The target is a DUF2508 domain-containing protein from Bacillales.

Target sequence: MGWLNGLRRQNGKEQEEAQEEHWDVFTEVRKAHMEWERAHLMFDEAVGQDQIDYAIFILEAAERKYQIHLKHAKRIGLNRDRL

Starting minibinder sequence: QSIPEIVLRGIERTVRAFRRTGDLSEALKREHIKVRRQLRAMEGVTEEQEVQAFSAVTSAARRAAALIELRDAQQ

Backbone model:
Amino acid sequence: MGWLNGLRRQNGKEQEEAQEEHWDVFTEVRKAHMEWERAHLMFDEAVGQDQIDYAIFILEAAERKYQIHLKHAKRIGLNRDRL
Amino acid sequence: QSIPEIVLRGIERTVRAFRRTGDLSEALKREHIKVRRQLRAMEGVTEEQEVQAFSAVTSAARRAAALIELRDAQQ
């Protein structure tokens, strides 16, 4: 009976840890997308070749960061409805 | 109109504007505004699809512009 109680406690802890990981990765995707939206605001406000070129680099970096985090979410099975 | 068609036309307009003016940064800004408006008018475009569409327009247009500049420098 004691080893069955140990298995139950282990399963509960593993579920809690999986939920924490899913939440952390969800947060990373949300933050990366918000950074992408902010880069678009910078892009909208940029004037002149130098400012626009800088804003484009920032936007491209934000796009890459978003893809990196999205791939992480897909690897751990985070479903589309939570994103 | 489909997302691939919107992307392809965005690339074409950007390159054409660059050839006319020599200002890739301004061409990209103008055409990104149009692409964003077109995508936002569609139903069912996911966040991932929107980000990917902008990445495709920018990457292809930069590559095309670089090849045009390389060709011109060899003349």

All structures and effects here are computed rather than measured, with each outcome resting on how a predicted interface scores.

## Mutant 1: E50D and T58I

In the binder's third helix, Glu50 lies against target Trp36 near the like-charged Glu37, and Thr58 meets target Glu60. Together, E50D and T58I are predicted to improve binding greatly, and the mutant becomes the reference. Asp50 stays near Glu37, while Ile58 only grazes target Ile56, Leu59 and Glu60. These contacts do not explain the gain.

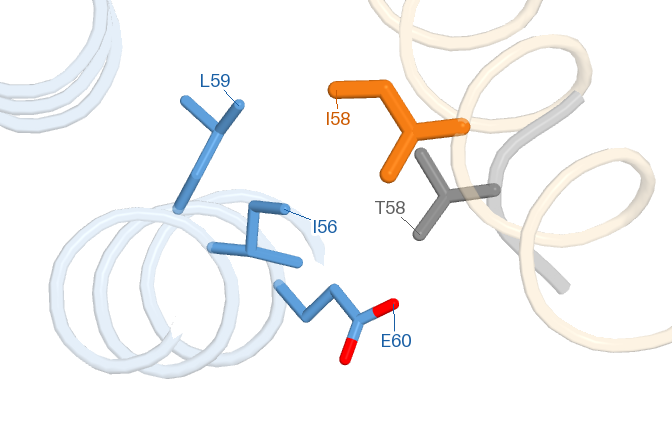
T58I beside target Ile56, Leu59 and Glu60, with the old side chain gray, the new one orange and target residues blue. In every panel, a dashed line is a polar contact in that particular model; only those that persist from model to model count as bonds in the text.

## Mutant 2: S25T and V51R

S25T alters a second-helix serine touching target Gln49 and Ile52, and V51R replaces a third-helix valine nestled against target Trp36, Glu63 and Tyr66. The pair is expected to hurt badly. No reliable binding pose emerges, perhaps because a long, charged arginine fits poorly in the valine's place.

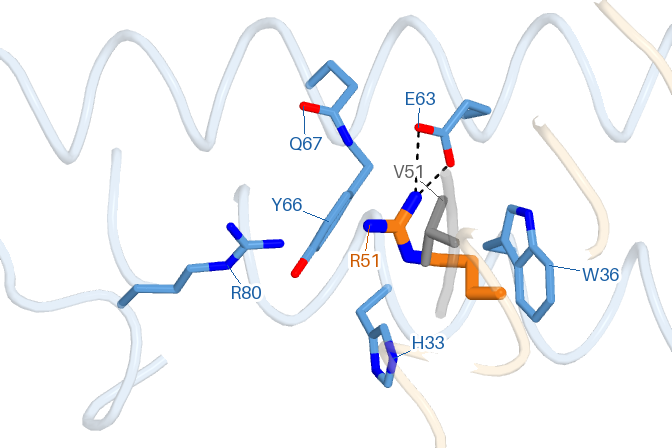
V51R among target residues including Trp36, Glu63 and Tyr66.

## Mutant 3: V51Y and Q52K

V51Y enlarges the same valine, while Q52K replaces a neighbor that brushes target Gln67. The predicted effect is strongly negative. The complex cannot be modelled with confidence, and crowding by the tyrosine is a plausible cause.

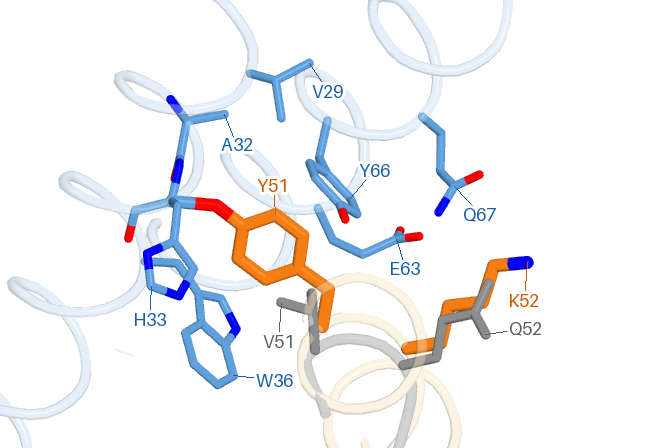
V51Y and Q52K near target Trp36, Glu63, Tyr66 and Gln67.

## Mutant 4: H32Y

In the second helix, binder His32 hydrogen-bonds to target His40 and Asp44 and rests against His40 and Phe43. H32Y is predicted to boost binding substantially and joins the reference. Tyrosine keeps the His40 and Phe43 contacts, while binder Leu28 and Ile33 gain packing on target Ile56 and Phe43, respectively. The larger ring may seat the helix better.

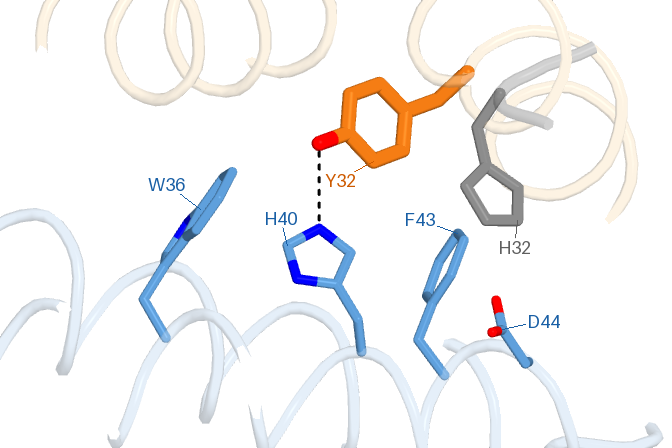
H32Y with target Trp36, His40, Phe43 and Asp44.

## Mutant 5: D50E

D50E restores glutamate where binder Asp50 now touches target Trp36, close to Glu37. This mutant is far inferior by the score. Glu50 hardly reaches Trp36, and the salt bridges from binder Arg36 and Glu47 to target Glu37 and Arg30 disappear. The shorter acid seems easier to accommodate here.

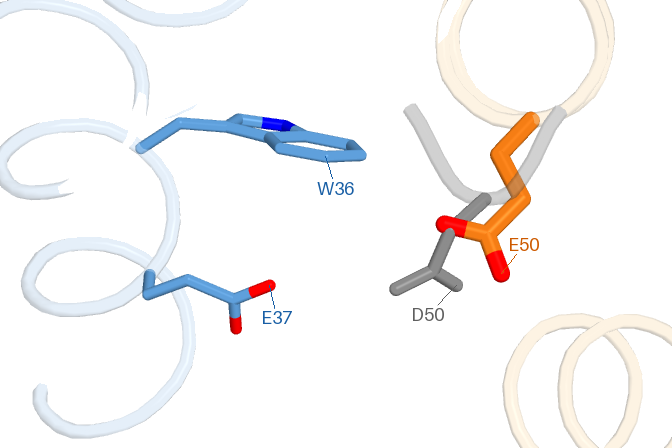
D50E beside target Trp36 and Glu37.

## Mutant 6: E47D and F54L

In the third helix, binder Glu47 pairs with target Arg30 and hydrogen-bonds to His33 and Tyr66, while binder Phe54 covers target Trp36, Leu59, Glu60 and Glu63. Combining E47D and F54L is predicted to impair binding. Asp47 retains only Tyr66, and Leu54 only Trp36, so lost reach at either position could be responsible.

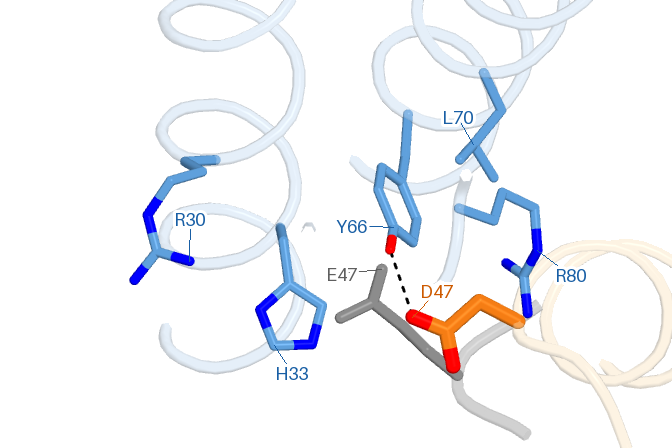
E47D near target Arg30, His33 and Tyr66.

## Mutant 7: S25T

S25T alone adds a methyl group to binder Ser25, which touches target Gln49 and Ile52 and hydrogen-bonds to Asp53. Predicted binding is essentially unchanged, and serine stays. Threonine preserves these interactions, which points to V51R as the problem in mutant 2.

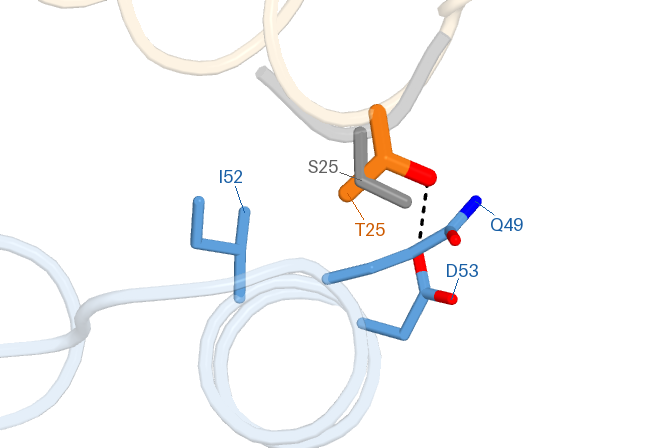
S25T with target Gln49, Ile52 and Asp53.

## Mutant 8: V51Y

On its own, V51Y puts an aromatic ring where binder Val51 meets target Trp36, Glu63 and Tyr66. It is predicted to diminish binding sharply. Again there is no dependable pose, suggesting that this site has little room for anything as large as tyrosine or arginine.

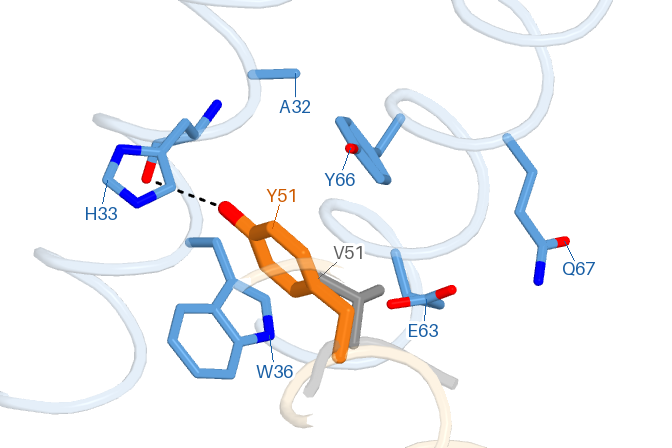
V51Y among target residues including Trp36, Glu63 and Tyr66.

## Mutant 9: Q52K

Q52K adds a positive charge where binder Gln52 skims target Gln67. The predicted effect is neutral, and the reference keeps glutamine. Lysine makes the same marginal contact, consistent with V51Y driving the loss in mutant 3.

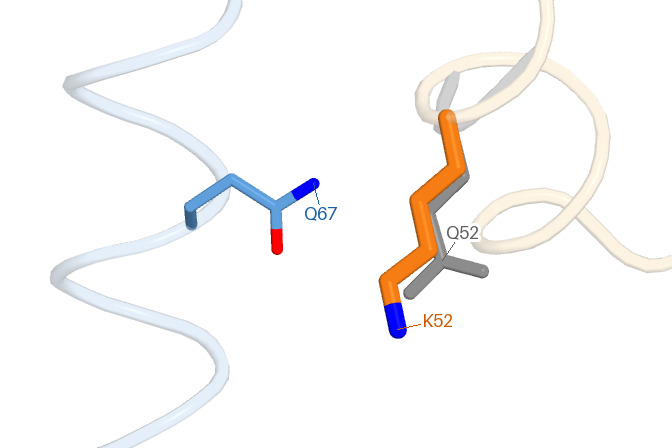
Q52K beside target Gln67.

## Mutant 10: E47N

E47N shortens and neutralizes binder Glu47, the partner of target Arg30, His33 and Tyr66. The mutation is expected to help and is carried forward. Asn47 gives up the salt bridge and lies against target His33 and Leu83.

Elsewhere, binder Arg36 switches from target Glu37 to Asp44, binder Ser55 hydrogen-bonds to target Glu63, and the backbone of binder Glu48 bonds to target Tyr66. The benefit may come from this wider rearrangement.

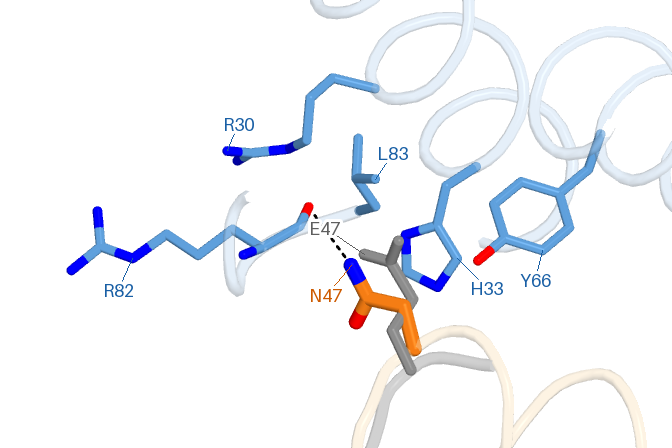
E47N near target Arg30, His33, Tyr66 and Leu83.

## Mutant 11: R36F

From the second helix, binder Arg36 hydrogen-bonds to target His40 and forms a salt bridge with Asp44. R36F is inferior by the score. Phenylalanine leans on target Trp36 and His40, but this aromatic contact apparently cannot make up for the lost polar interactions.

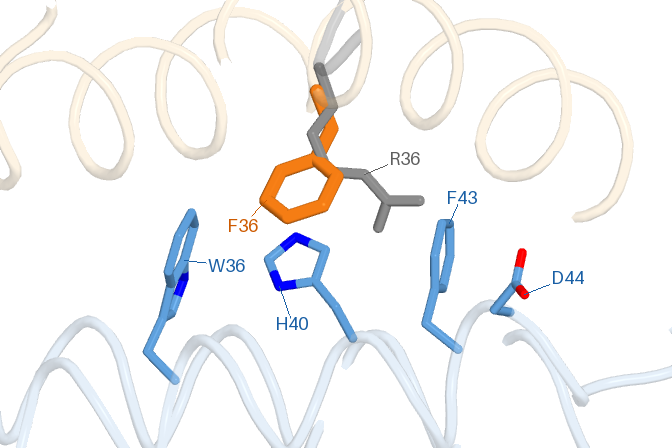
R36F with target Trp36, His40, Phe43 and Asp44.

## Mutant 12: F54Y

F54Y adds a hydroxyl to binder Phe54, which sits against target Trp36, Leu59 and Glu60. The predicted effect is negative. Tyrosine touches target Trp36 and His40 but leaves Leu59 and Glu60, possibly because the ring shifts to accommodate its polar tip.

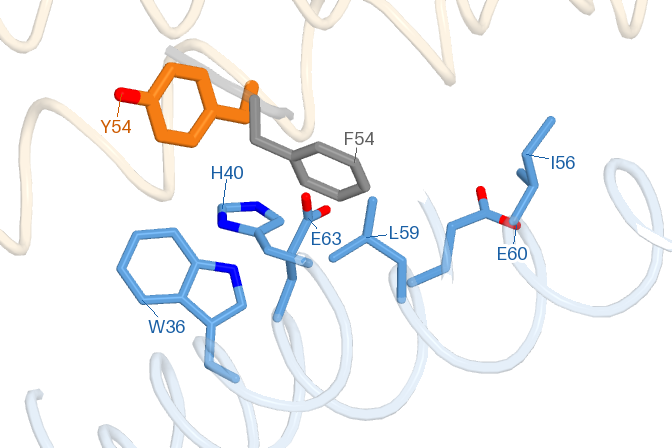
F54Y near target Trp36, His40, Leu59 and Glu60.

## Mutant 13: S25L and E26A

S25L removes the hydroxyl that bonds to target Asp53, and E26A trims a neighbor in light contact with target Ile52. Together they are predicted to impair binding severely. Leu25 touches target Gln49, Ile52 and Asp53 without the hydrogen bond, and Ala26 remains peripheral. Placing a nonpolar group against an acid may be costly, though neither mutation is tested alone.

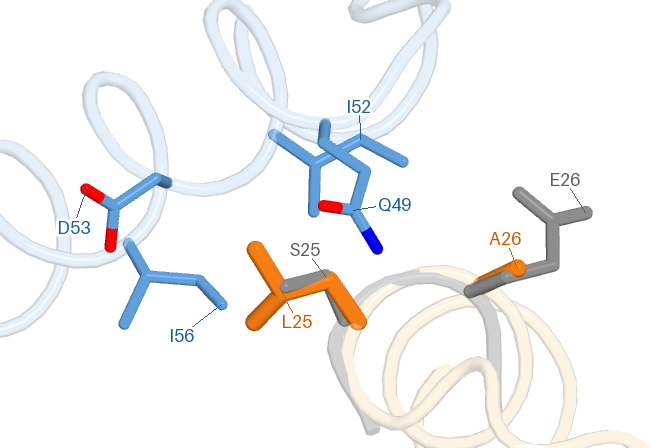
S25L and E26A with target Gln49, Ile52, Asp53 and Ile56.

## Mutant 14: N47F

N47F introduces a ring where binder Asn47 meets target His33 and Leu83. This is expected to hurt. Phe47 spreads over target Ala32, His33, Trp36 and Tyr66, but binder Glu48 loses its backbone bond to Tyr66 and its contact with target Leu70. The ring seems to gain packing at its neighbor's expense.

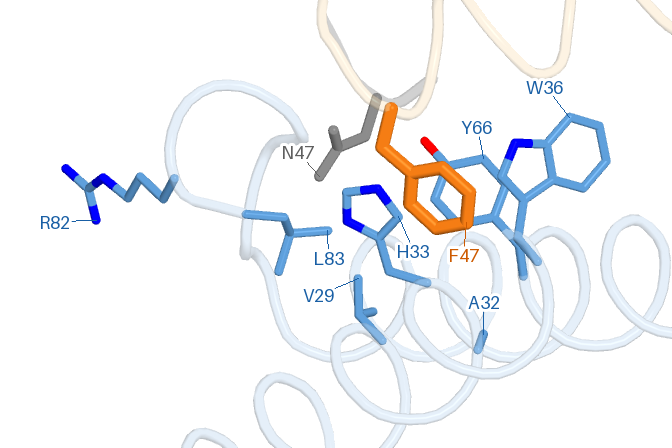
N47F near target Ala32, His33, Trp36, Tyr66 and Leu83.

## Mutant 15: E48R and F54D

E48R reverses the charge of a glutamate that pairs with target Lys74 and contacts Tyr66 and Leu70. F54D replaces the ring lying on target Trp36, Leu59 and Glu60. By the score, the mutant is far inferior. Its pose is uncertain, and repulsion from Lys74 or Glu60, or lost aromatic packing, could each contribute.

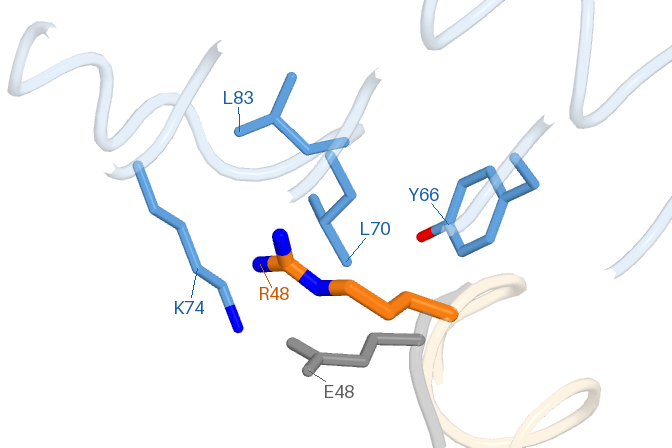
E48R laid onto the reference pose, with target Tyr66, Leu70, Lys74 and Leu83.

## Mutant 16: E48N

E48N puts a neutral amide in place of the same partner of target Lys74. Binding is expected to stay about the same, so Glu48 remains. Asn48 keeps the backbone bond to target Tyr66, touches Tyr66 and Leu70, and hydrogen-bonds to Gln67, which may offset the missing salt bridge.

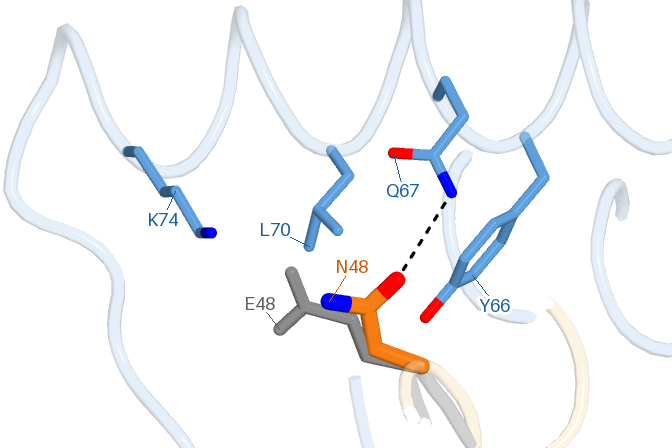
E48N with target Tyr66, Gln67, Leu70 and Lys74.

## Mutant 17: E26L and R62F

Binder Glu26 grazes target Ile52, and Arg62, on the third helix, forms a salt bridge with target Glu60. E26L with R62F is predicted to diminish binding greatly. Leu26 stays peripheral, and Phe62 only brushes target Ile56 and Glu60. The lost charge pair is a likely cause, although the two effects cannot be separated.

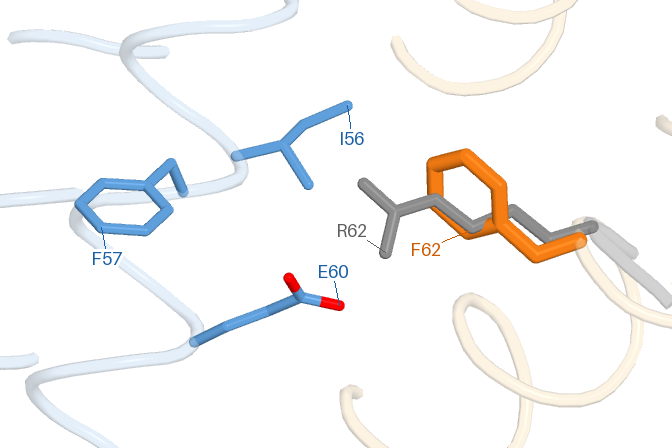
R62F beside target Ile56, Phe57 and Glu60.

## What the target wants

The best design carries H32Y, E47N, E50D and T58I. Its interface is confidently modelled, and it is predicted to bind far better than the start.

Final sequence: QSIPEIVLRGIERTVRAFRRTGDLSEALKREYIKVRRQLRAMEGVTNEQDVQAFSAVISAARRAAALIELRDAQQ

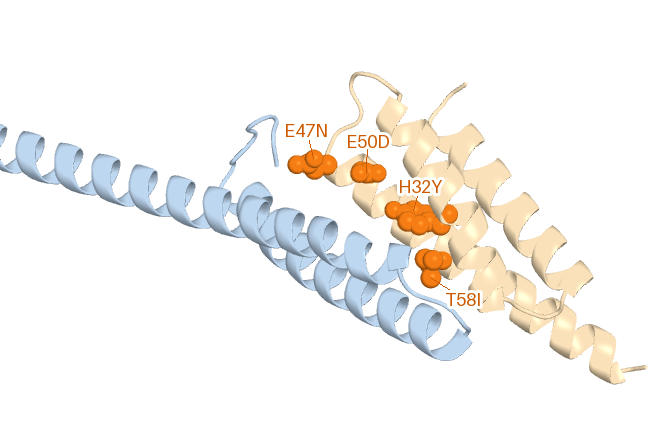
The final complex, with the target pale blue, the binder pale orange and side chains that differ from the start as orange spheres.

The predictions favor a binder whose second and third helices carry closely fitted side chains. They prefer compact valine at 51 against target Trp36 and Tyr66, phenylalanine at 54 against Trp36 and Leu59, and tyrosine at 32 against His40 and Phe43. Short polar residues do best at binder positions 47 (asparagine) and 50 (aspartate). Binder Ile58 touches target Ile56, but its own contribution is untested.

Around this core, the predictions favor arginine at 36 facing target Asp44. Less certainly, they favor arginine at 62 facing target Glu60 and a small hydroxyl residue at 25 facing target Asp53. Binder position 48 tolerates asparagine, and 52 tolerates lysine. The changes to avoid are bulk at 51 above all, a longer acid at 50, tyrosine at 54, and phenylalanine in place of the polar residues at 36 or 47.